Mutations in a minibinder against a bacterial glyoxalase-family protein

A loop tyrosine stands out at the site studied here, flanked by aromatic and acidic residues on neighboring strands. The target is a bacterial glyoxalase/bleomycin resistance protein/dioxygenase, and the binder is a helical protein of 89 residues. All structures and binding outcomes are predictions, with no experimental affinity data behind them.

Target: MKHILALVLSLFIASTSANNLGEIKDETTEMTQHNKINYIEIPAKNIEATKAFFSEVFDWSFVDYGPDYCSFGGQGVDGGFFKSELVVSTQNGSPLIVLYSNSLEETQAKIEKSGGKTIKPIFSFPGGRRFHFSDPSGNEFAVWSE

Starting binder: NPISKATVFRRIAALQALLQKMLREVRDPTQRKHIKVGLRVAARLEMELEATDDPAEIRRIADQVRGVIDRLAKDNPEYKDELYAVLNQ

This is the structural model for those sequences.
């Protein structure tokens, strides 16, 4: 009983210290790492339509910075959509953003329903399956599954 | 009532300076993340402003500066007066 109580107190003190140390690490180390991909910016013809699409299909959340910019986080990398007539695609040499889904068919159906468009249908490869879609601005993405 | 390009540049510069000060003072990780995004947006607006002499675009950029201020004032209410003072440049 006395040893159990002392262990609980030690864990509480260590937990408090670890939380403070972890907070410092998160603020300075894990959010920004030297020479790593840190942030992506994606053009969007209509910011509100883009927010609605990614929220409805992928459950993304956004923070607005005026009418012409919104940011997102917690999606593997942080990023933002900025108001522009530019469009990204693999045909014009842009990097391809590839999302993961547990069910390609369900995700594809949600995309089609929510204002996106399938541009390359589901195909198989060793290790998985994939399709490509365009968002409401015409930007190309892919979704893969095992 | 066209806003001048020089006025918008001064506001962007003042916003950047204030946000850097806020990053030295604010400790909350979520607030700091939003301030850092605000700096990214301000940098983009500066580049867009450099690239235009169109009064409609200059007005849009000025409105977007206010939009950044609106967001950051909501997330950082202790800086609200300083943030809105940027619009007096």
């Amino acid at each position: 009983m006395k040893h159990i109580l002392a262990l609980v107190l030690s864990l509480f003190i260590a937990s408090t210290s670890a939380n403070n140390l972890g907070e410092i690490k998160d603020e300075t180390t894990e959010m920004t790492q030297h020479n790593k991909i840190n942030y992506i910016e994606i053009p969007a013809k209509n910011i509100e339509a883009t927010k609605a699409f990614f929220s409805e299909v992928f459950d993304w959340s956004f923070v607005d910075y005026g009418p012409d910019y919104c940011s997102f986080g917690g999606q593997g990398v942080d990023g933002g959509f900025f108001k522009s007539e530019l469009v990204v695609s693999t045909q014009n040499g842009s990097p391809l953003i590839v999302l993961y889904s547990n069910s390609l068919e369900e995700t594809q159906a949600k995309i089609e329903k929510s204002g996106g468009k399938t541009i390359k249908p589901i195909f198989s490869f060793p290790g998985g399956r994939r399709f490509h879609f365009s968002d409401p601005s015409g930007n190309e993405f892919a979704v893969w599954s095992e | 009532n066209p806003i001048s390009k020089a006025t918008v540049f001064r506001r962007i510069a003042a916003l950047q300076a204030l946000l850097q000060k806020m990053l030295r003072e604010v400790r909350d990780p979520t607030q700091r993340k939003h301030i850092k995004v605000g700096l990214r947006v301000a940098a983009r607006l500066e580049m867009e402003l450099e690239a235009t002499d169109d009064p409609a675009e200059i007005r849009r950029i000025a409105d977007q500066v206010r939009g950044v201020i609106d967001r950051l004032a909501k997330d950082n209410p202790e800086y609200k007066d300083e943030l809105y003072a940027v619009l007096n440049q």

Binder helices 2 and 3 meet around that tyrosine, target Y65. Each round mutates the incumbent, the best design so far, and mutated positions always belong to the binder.

Round 1. The predicted effect of K to R at position 33, H to F at 34 and Q to K at 64 is that binding gets much weaker. No reliable pose emerges. The original residues form a salt bridge to target D78 and hydrogen bonds to the backbone of target Y65 and D68, so several anchors change together.

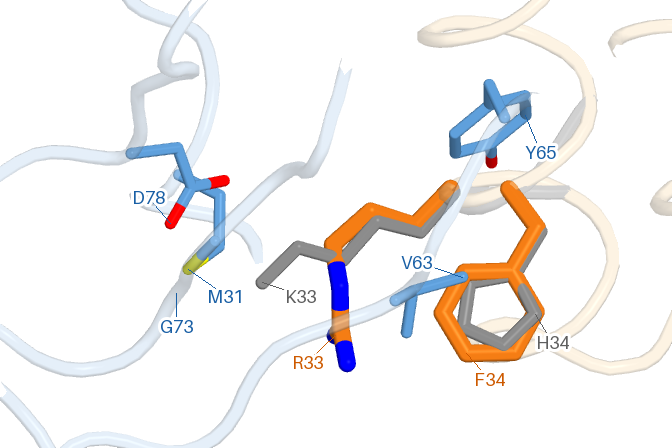
Positions 33 (K to R) and 34 (H to F) near target V63, Y65 and D78, with old side chains gray, new ones orange and target residues blue. Dashes in these pictures mark polar contacts in a single prediction; only those that persist from model to model count as bonds in the text.

Round 2. It seems that R to V at position 40 with Q to D at 64 is unfavorable to predicted binding. V40 still touches target Y39 but cannot hydrogen-bond to target N38. D64 loses glutamine's backbone bonds and puts negative charge beside target D68, a plausible source of repulsion. The pose shifts.

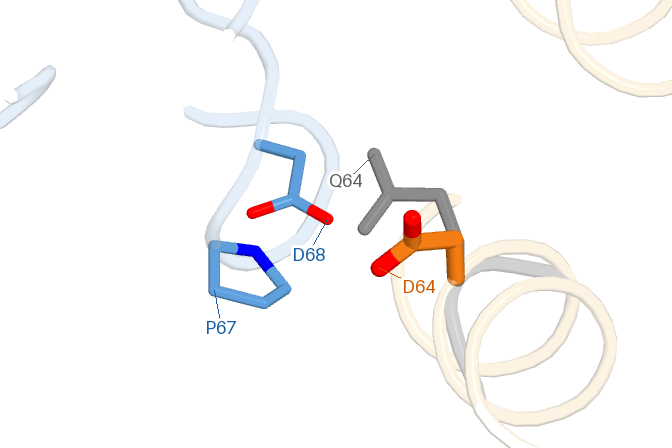
Q to D at position 64, with target P67 and D68.

Round 3. For G to V at position 38, R to G at 40 and R to H at 71, predicted binding is far weaker than the incumbent's. The complex cannot be placed confidently. Valine may crowd target Y65, which G38 grazes, while the arginines' contacts with target N38, Y39 and V63 to Y65 are put at risk.

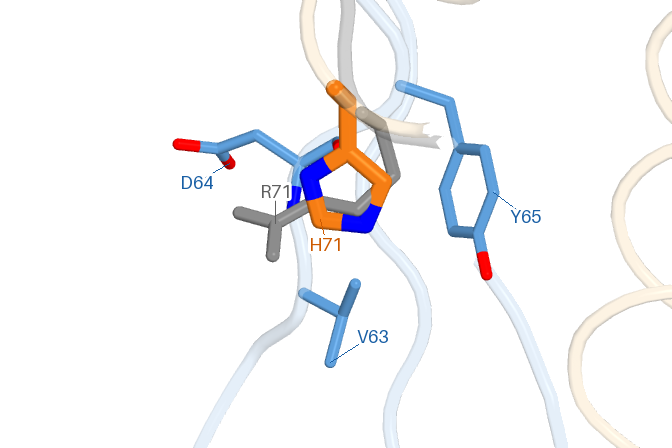
R to H at position 71, with target V63, D64 and Y65.

Round 4. With P to N at position 29, R to W at 40 and R to M at 44, the binder is expected to underperform the incumbent badly. There is no dependable pose. P29 has no steady contact, but methionine cannot reproduce R44's salt bridge to target E41, which may contribute.

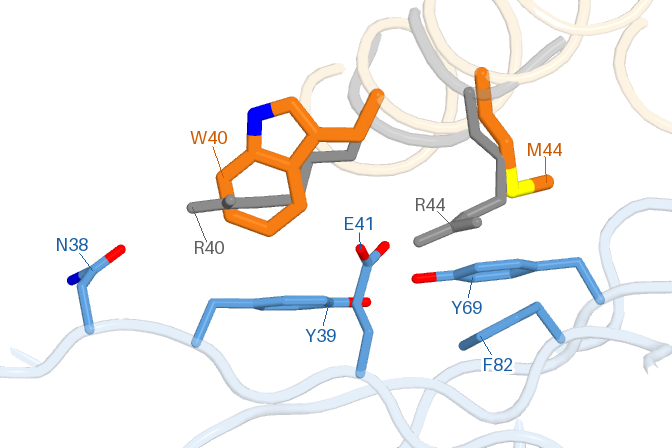
Positions 40 (R to W) and 44 (R to M), with target Y39, E41 and F82.

Round 5. Following H to L at position 34 and R to K at 71, the binder is predicted to bind more tightly. L34 keeps the backbone hydrogen bond to target Y65 and adds packing on target V63. K71 retains target V63 and Y65 but releases D64. The added nonpolar contact may outweigh that loss, and both mutations are carried forward.

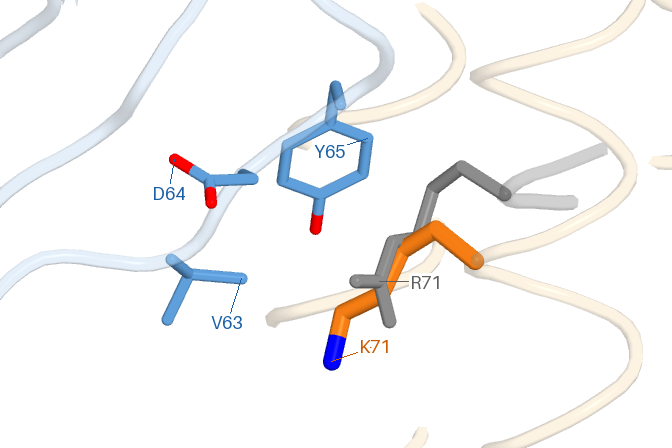
R to K at position 71, with target V63, D64 and Y65.

Round 6. The binder with L to F at position 34, V to Y at 41 and V to Q at 68 is expected to bind far less avidly than the incumbent. No credible pose results. All three original residues contact target Y65, and larger replacements may leave its ring too little room.

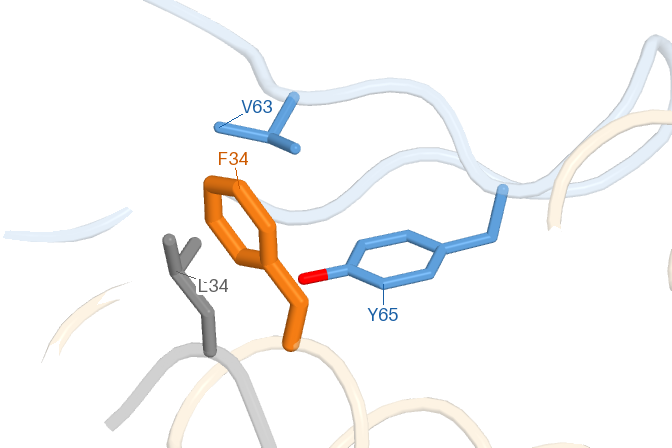
L to F at position 34, with target V63 and Y65.

Round 7. The computed effect of L to R at position 34 and R to H at 40 is that binding gets weaker. R34 preserves leucine's contacts, though its charge may suit nonpolar target V63 less well. H40 stays on target Y39 without the bond to N38. Neither change is isolated.

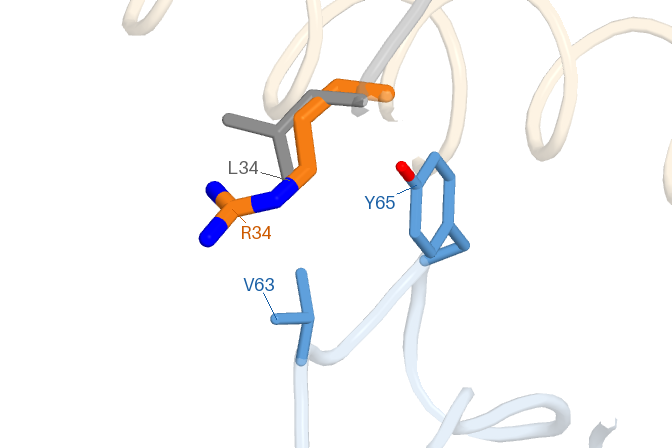
L to R at position 34, with target V63 and Y65.

Round 8. Together, K to F at position 33, R to M at 40 and K to Q at 71 appear unfavorable to modelled binding. F33 rests against target D78 but cannot pair with its charge, and M40 loses the bond to target N38. Q71 keeps lysine's packing as the pose moves. The polar losses may be responsible.

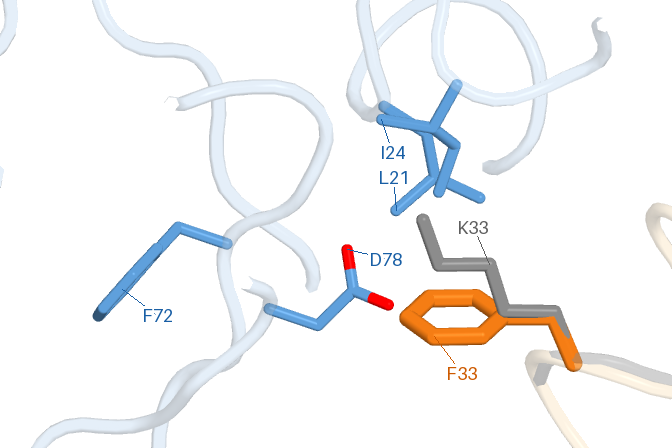
K to F at position 33, with target F72 and D78.

Round 9. For Q to E at position 20, in helix 1, and Q to R at 31, in helix 2, computed binding is stronger than the incumbent's. Neither position steadily touches the target, before or after. Binder L72 now packs on target Y65, so the benefit may be indirect. Both mutations are retained.

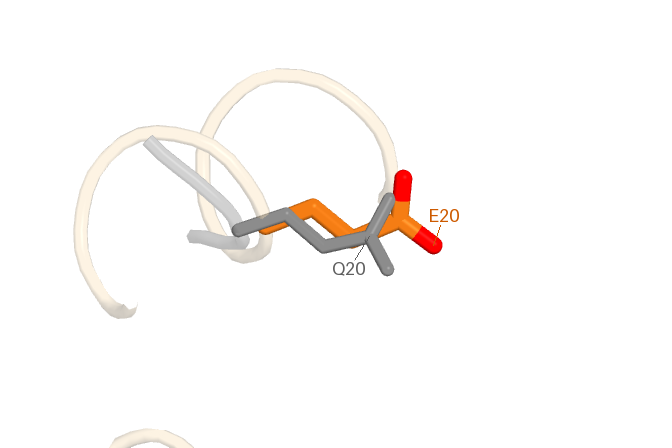
Q to E at position 20, with no target residue near enough to draw.

Round 10. With K to R at position 33, R to M at 44 and G to N at 67, the binder is predicted to fall far behind. R33 keeps the bridge to target D78 and bonds to the target F72 backbone. M44 packs on target Y69 and F82 but forfeits the E41 salt bridge. N67 presses on target G66, perhaps displacing binder R60 and Q64, which lose loop contacts.

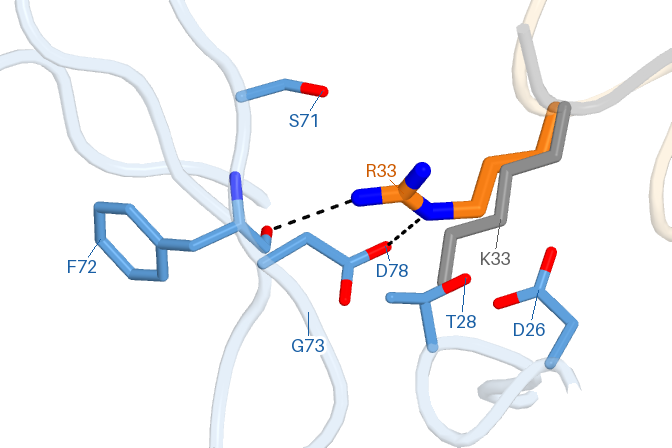
K to R at position 33, with target F72 and D78.

Round 11. Following R to H at position 32 and R to V at 44, the binder is expected to bind much less tightly. Position 32 has no steady contact either way. Short, uncharged V44 loses the bridge to target E41 and the packing on F82, the likelier cause. Binder L72 also leaves target Y65.

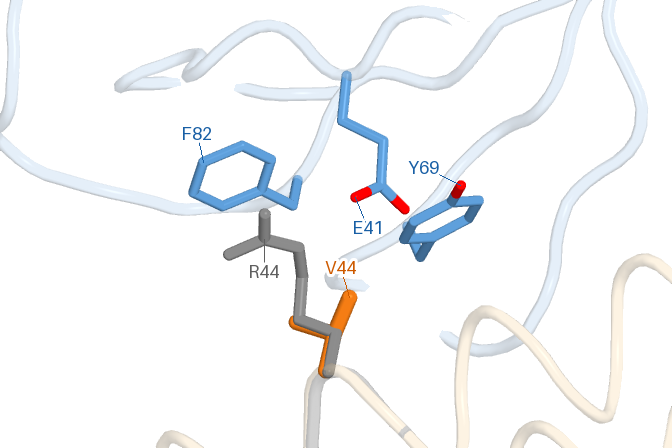
R to V at position 44, with target E41, Y69 and F82.

Round 12. The binder with G to I at position 38 and E to W at 48 is predicted to bind far less avidly. Its placement is uncertain. G38 only brushes target Y65, and E48 target F82 and K83, so the added bulk may not fit.

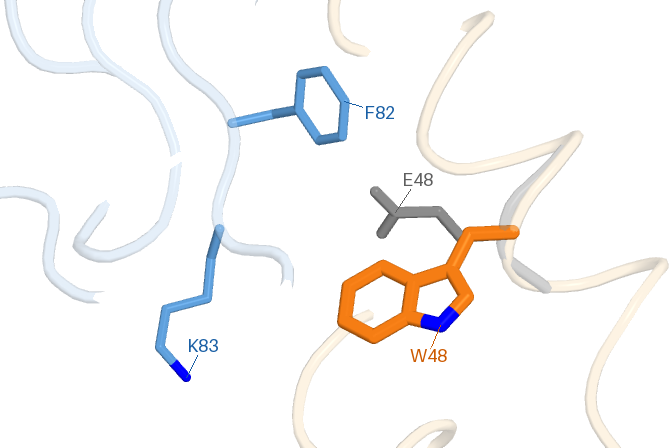
E to W at position 48, with target F82 and K83.

Round 13. The predicted effect of Q to R at position 16, R to H at 40 and I to V at 69 is that binding gets stronger. Positions 16 and 69 make no steady contact. H40 keeps target Y39 and loses N38, as in round 7, so that hydrogen bond looks dispensable. Binder V37 gains packing on target S71, and binder R44 on target E41, which may explain the gain. All three mutations are kept.

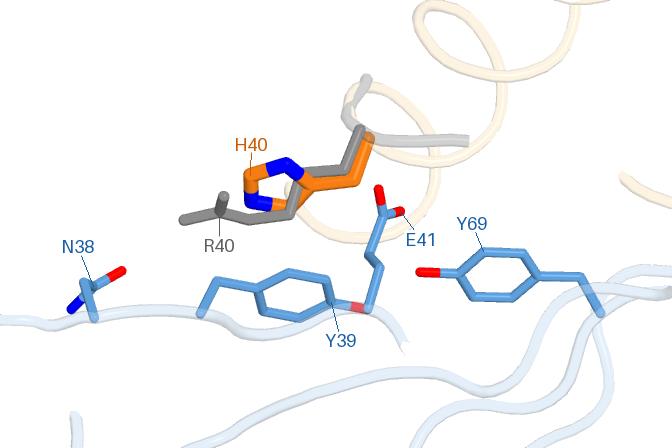
R to H at position 40, with target N38 and Y39.

Round 14. It seems that V to L at position 41, R to Q at 44 and E to R at 48 are jointly very unfavorable to computed binding. L41 retains target Y65 and Y69, and R48 makes no steady contact. Neutral Q44 touches target F82 but loses E41. The pose shifts, breaking binder R60's bridge to target D68 and some of binder Q64's loop contacts.

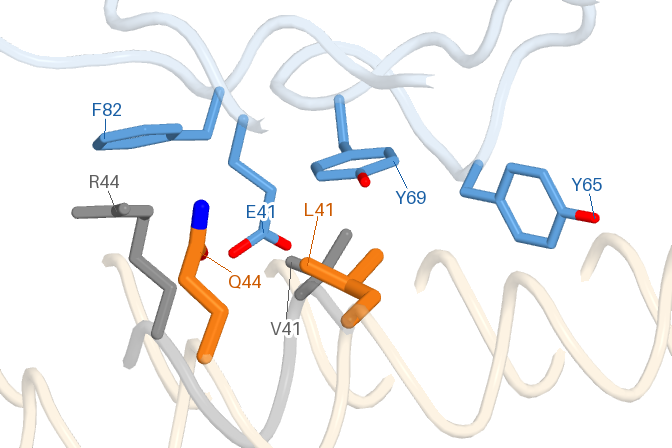
Positions 44 (R to Q) and 41 (V to L), with target E41, Y65, Y69 and F82.

Round 15. For R to V at position 44 and L to E at 72, modelled binding is weaker than the incumbent's. V44 reaches target F82 but again lacks the E41 bridge. E72 scarcely meets target Y65, whose ring probably prefers leucine to a carboxylate, and binder K71 leaves target V63.

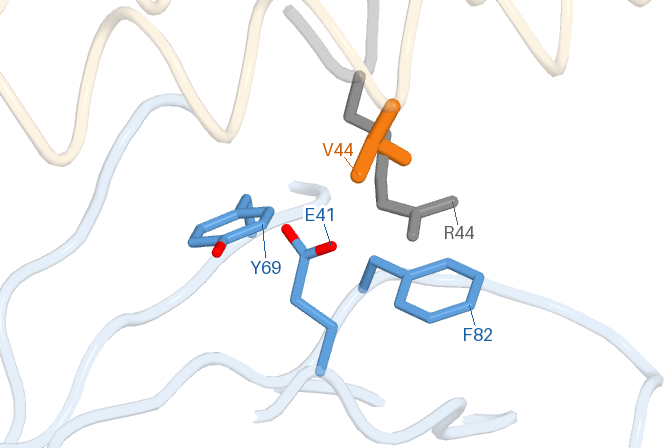
R to V at position 44, with target E41, Y69 and F82.

Round 16. With K to D at position 33, V to M at 37 and V to N at 68, the binder is predicted to underperform. M37 extends to target D78, but D33 loses its bridge to that like-charged residue. In the shifted pose, polar N68 and binder L72 no longer pack on target Y65, plausibly a further cost.

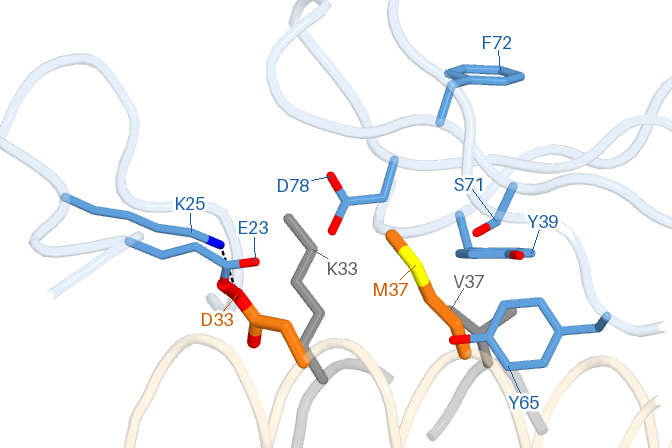
Positions 37 (V to M) and 33 (K to D), with target Y65, S71 and D78.

Round 17. Following L to S at position 34, V to I at 37 and Q to L at 64, predicted binding is much weaker. S34 gains a hydrogen bond to target Y65 but loses V63, while I37 keeps valine's contacts. L64 packs on target P67 and D68, yet its side chain cannot bond to the loop backbone. Binder V68 and L72 both leave target Y65.

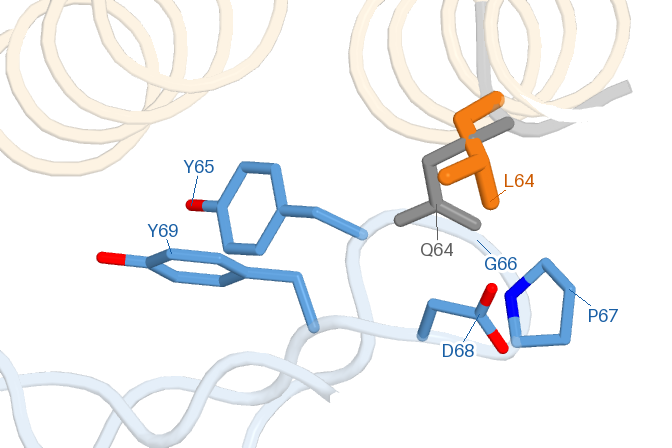
Q to L at position 64, with the target's Y65 to Y69.

Round 18. The binder with P to L at position 29, L to H at 34 and V to Y at 37 is expected to bind more avidly. L29 makes no steady contact, and H34 preserves leucine's. Y37 keeps target Y65 and S71, reaches Y39 and D78, and hydrogen-bonds to D78. This broader contact may offset binder K33's lost salt bridge in the shifted pose. All three mutations are adopted.

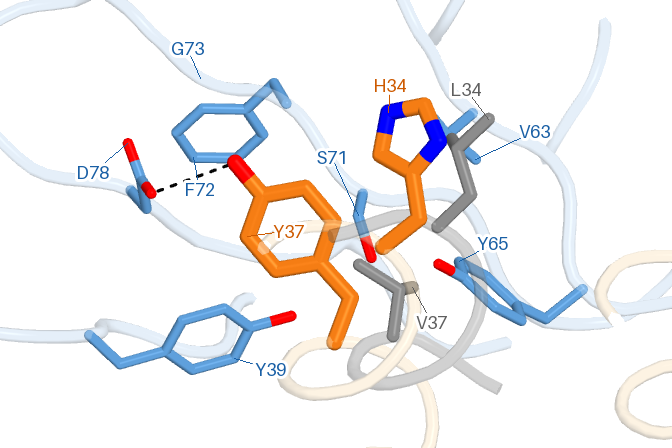
Positions 37 (V to Y) and 34 (L to H), with target Y39, V63, Y65 and D78.

Round 19. The modelled effect of V to K at position 41, R to I at 44 and Q to E at 64 is that binding gets much weaker. No trustworthy pose is found. The mutations introduce charge where valine meets target Y65 and Y69, remove the partner of target E41, and place an acid near target D68. Any could contribute.

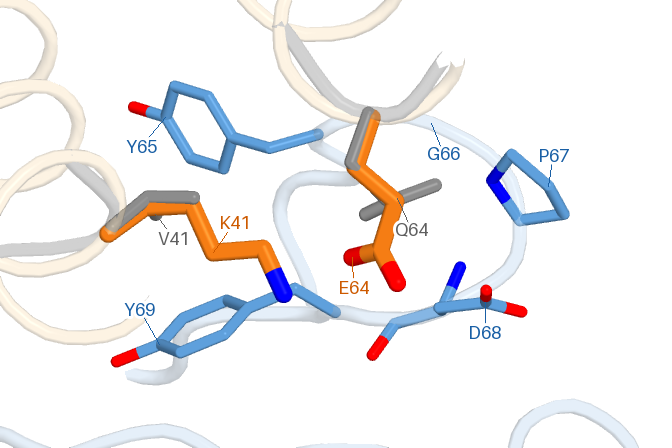
Positions 64 (Q to E) and 41 (V to K), with target Y65, D68 and Y69.

The round 18 design is the best overall, with a confidently modelled interface and predicted binding far stronger than at the start.

Final binder: NPISKATVFRRIAALRALLEKMLREVRDLTRRKHIKYGLHVAARLEMELEATDDPAEIRRIADQVRGVVDKLAKDNPEYKDELYAVLNQ

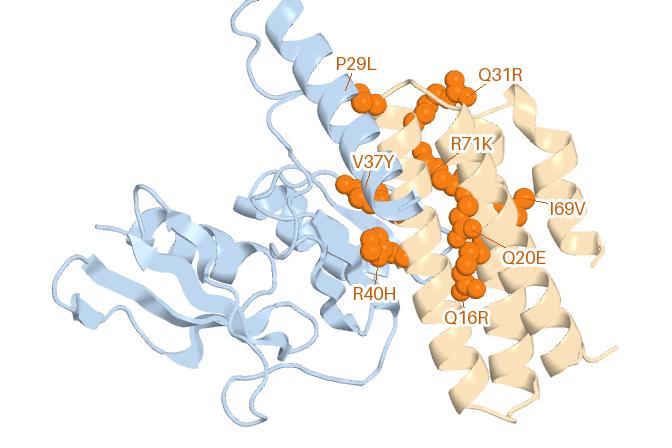
The final complex, with the target pale blue, the binder pale orange and side chains differing from the start as orange spheres.

The predictions favor enclosing target Y65 with binder V41, V68, K71 and L72, while H or L at 34 bonds to its backbone and packs on target V63. Tyrosine at 37 spans the adjacent strands to target D78, apparently making the K33 bridge optional, and histidine at 40 suffices against target Y39. The polar anchors are binder R44 for target E41, R60 for target D68, and Q64 for the loop backbone.

Every variant replacing R44 or Q64 is predicted to bind worse, although always with other mutations present. With the same caveat, the predictions disfavor bulk at binder positions 38, 41 and 67, polar replacements at 68 and 72, and acids facing target D68 or D78.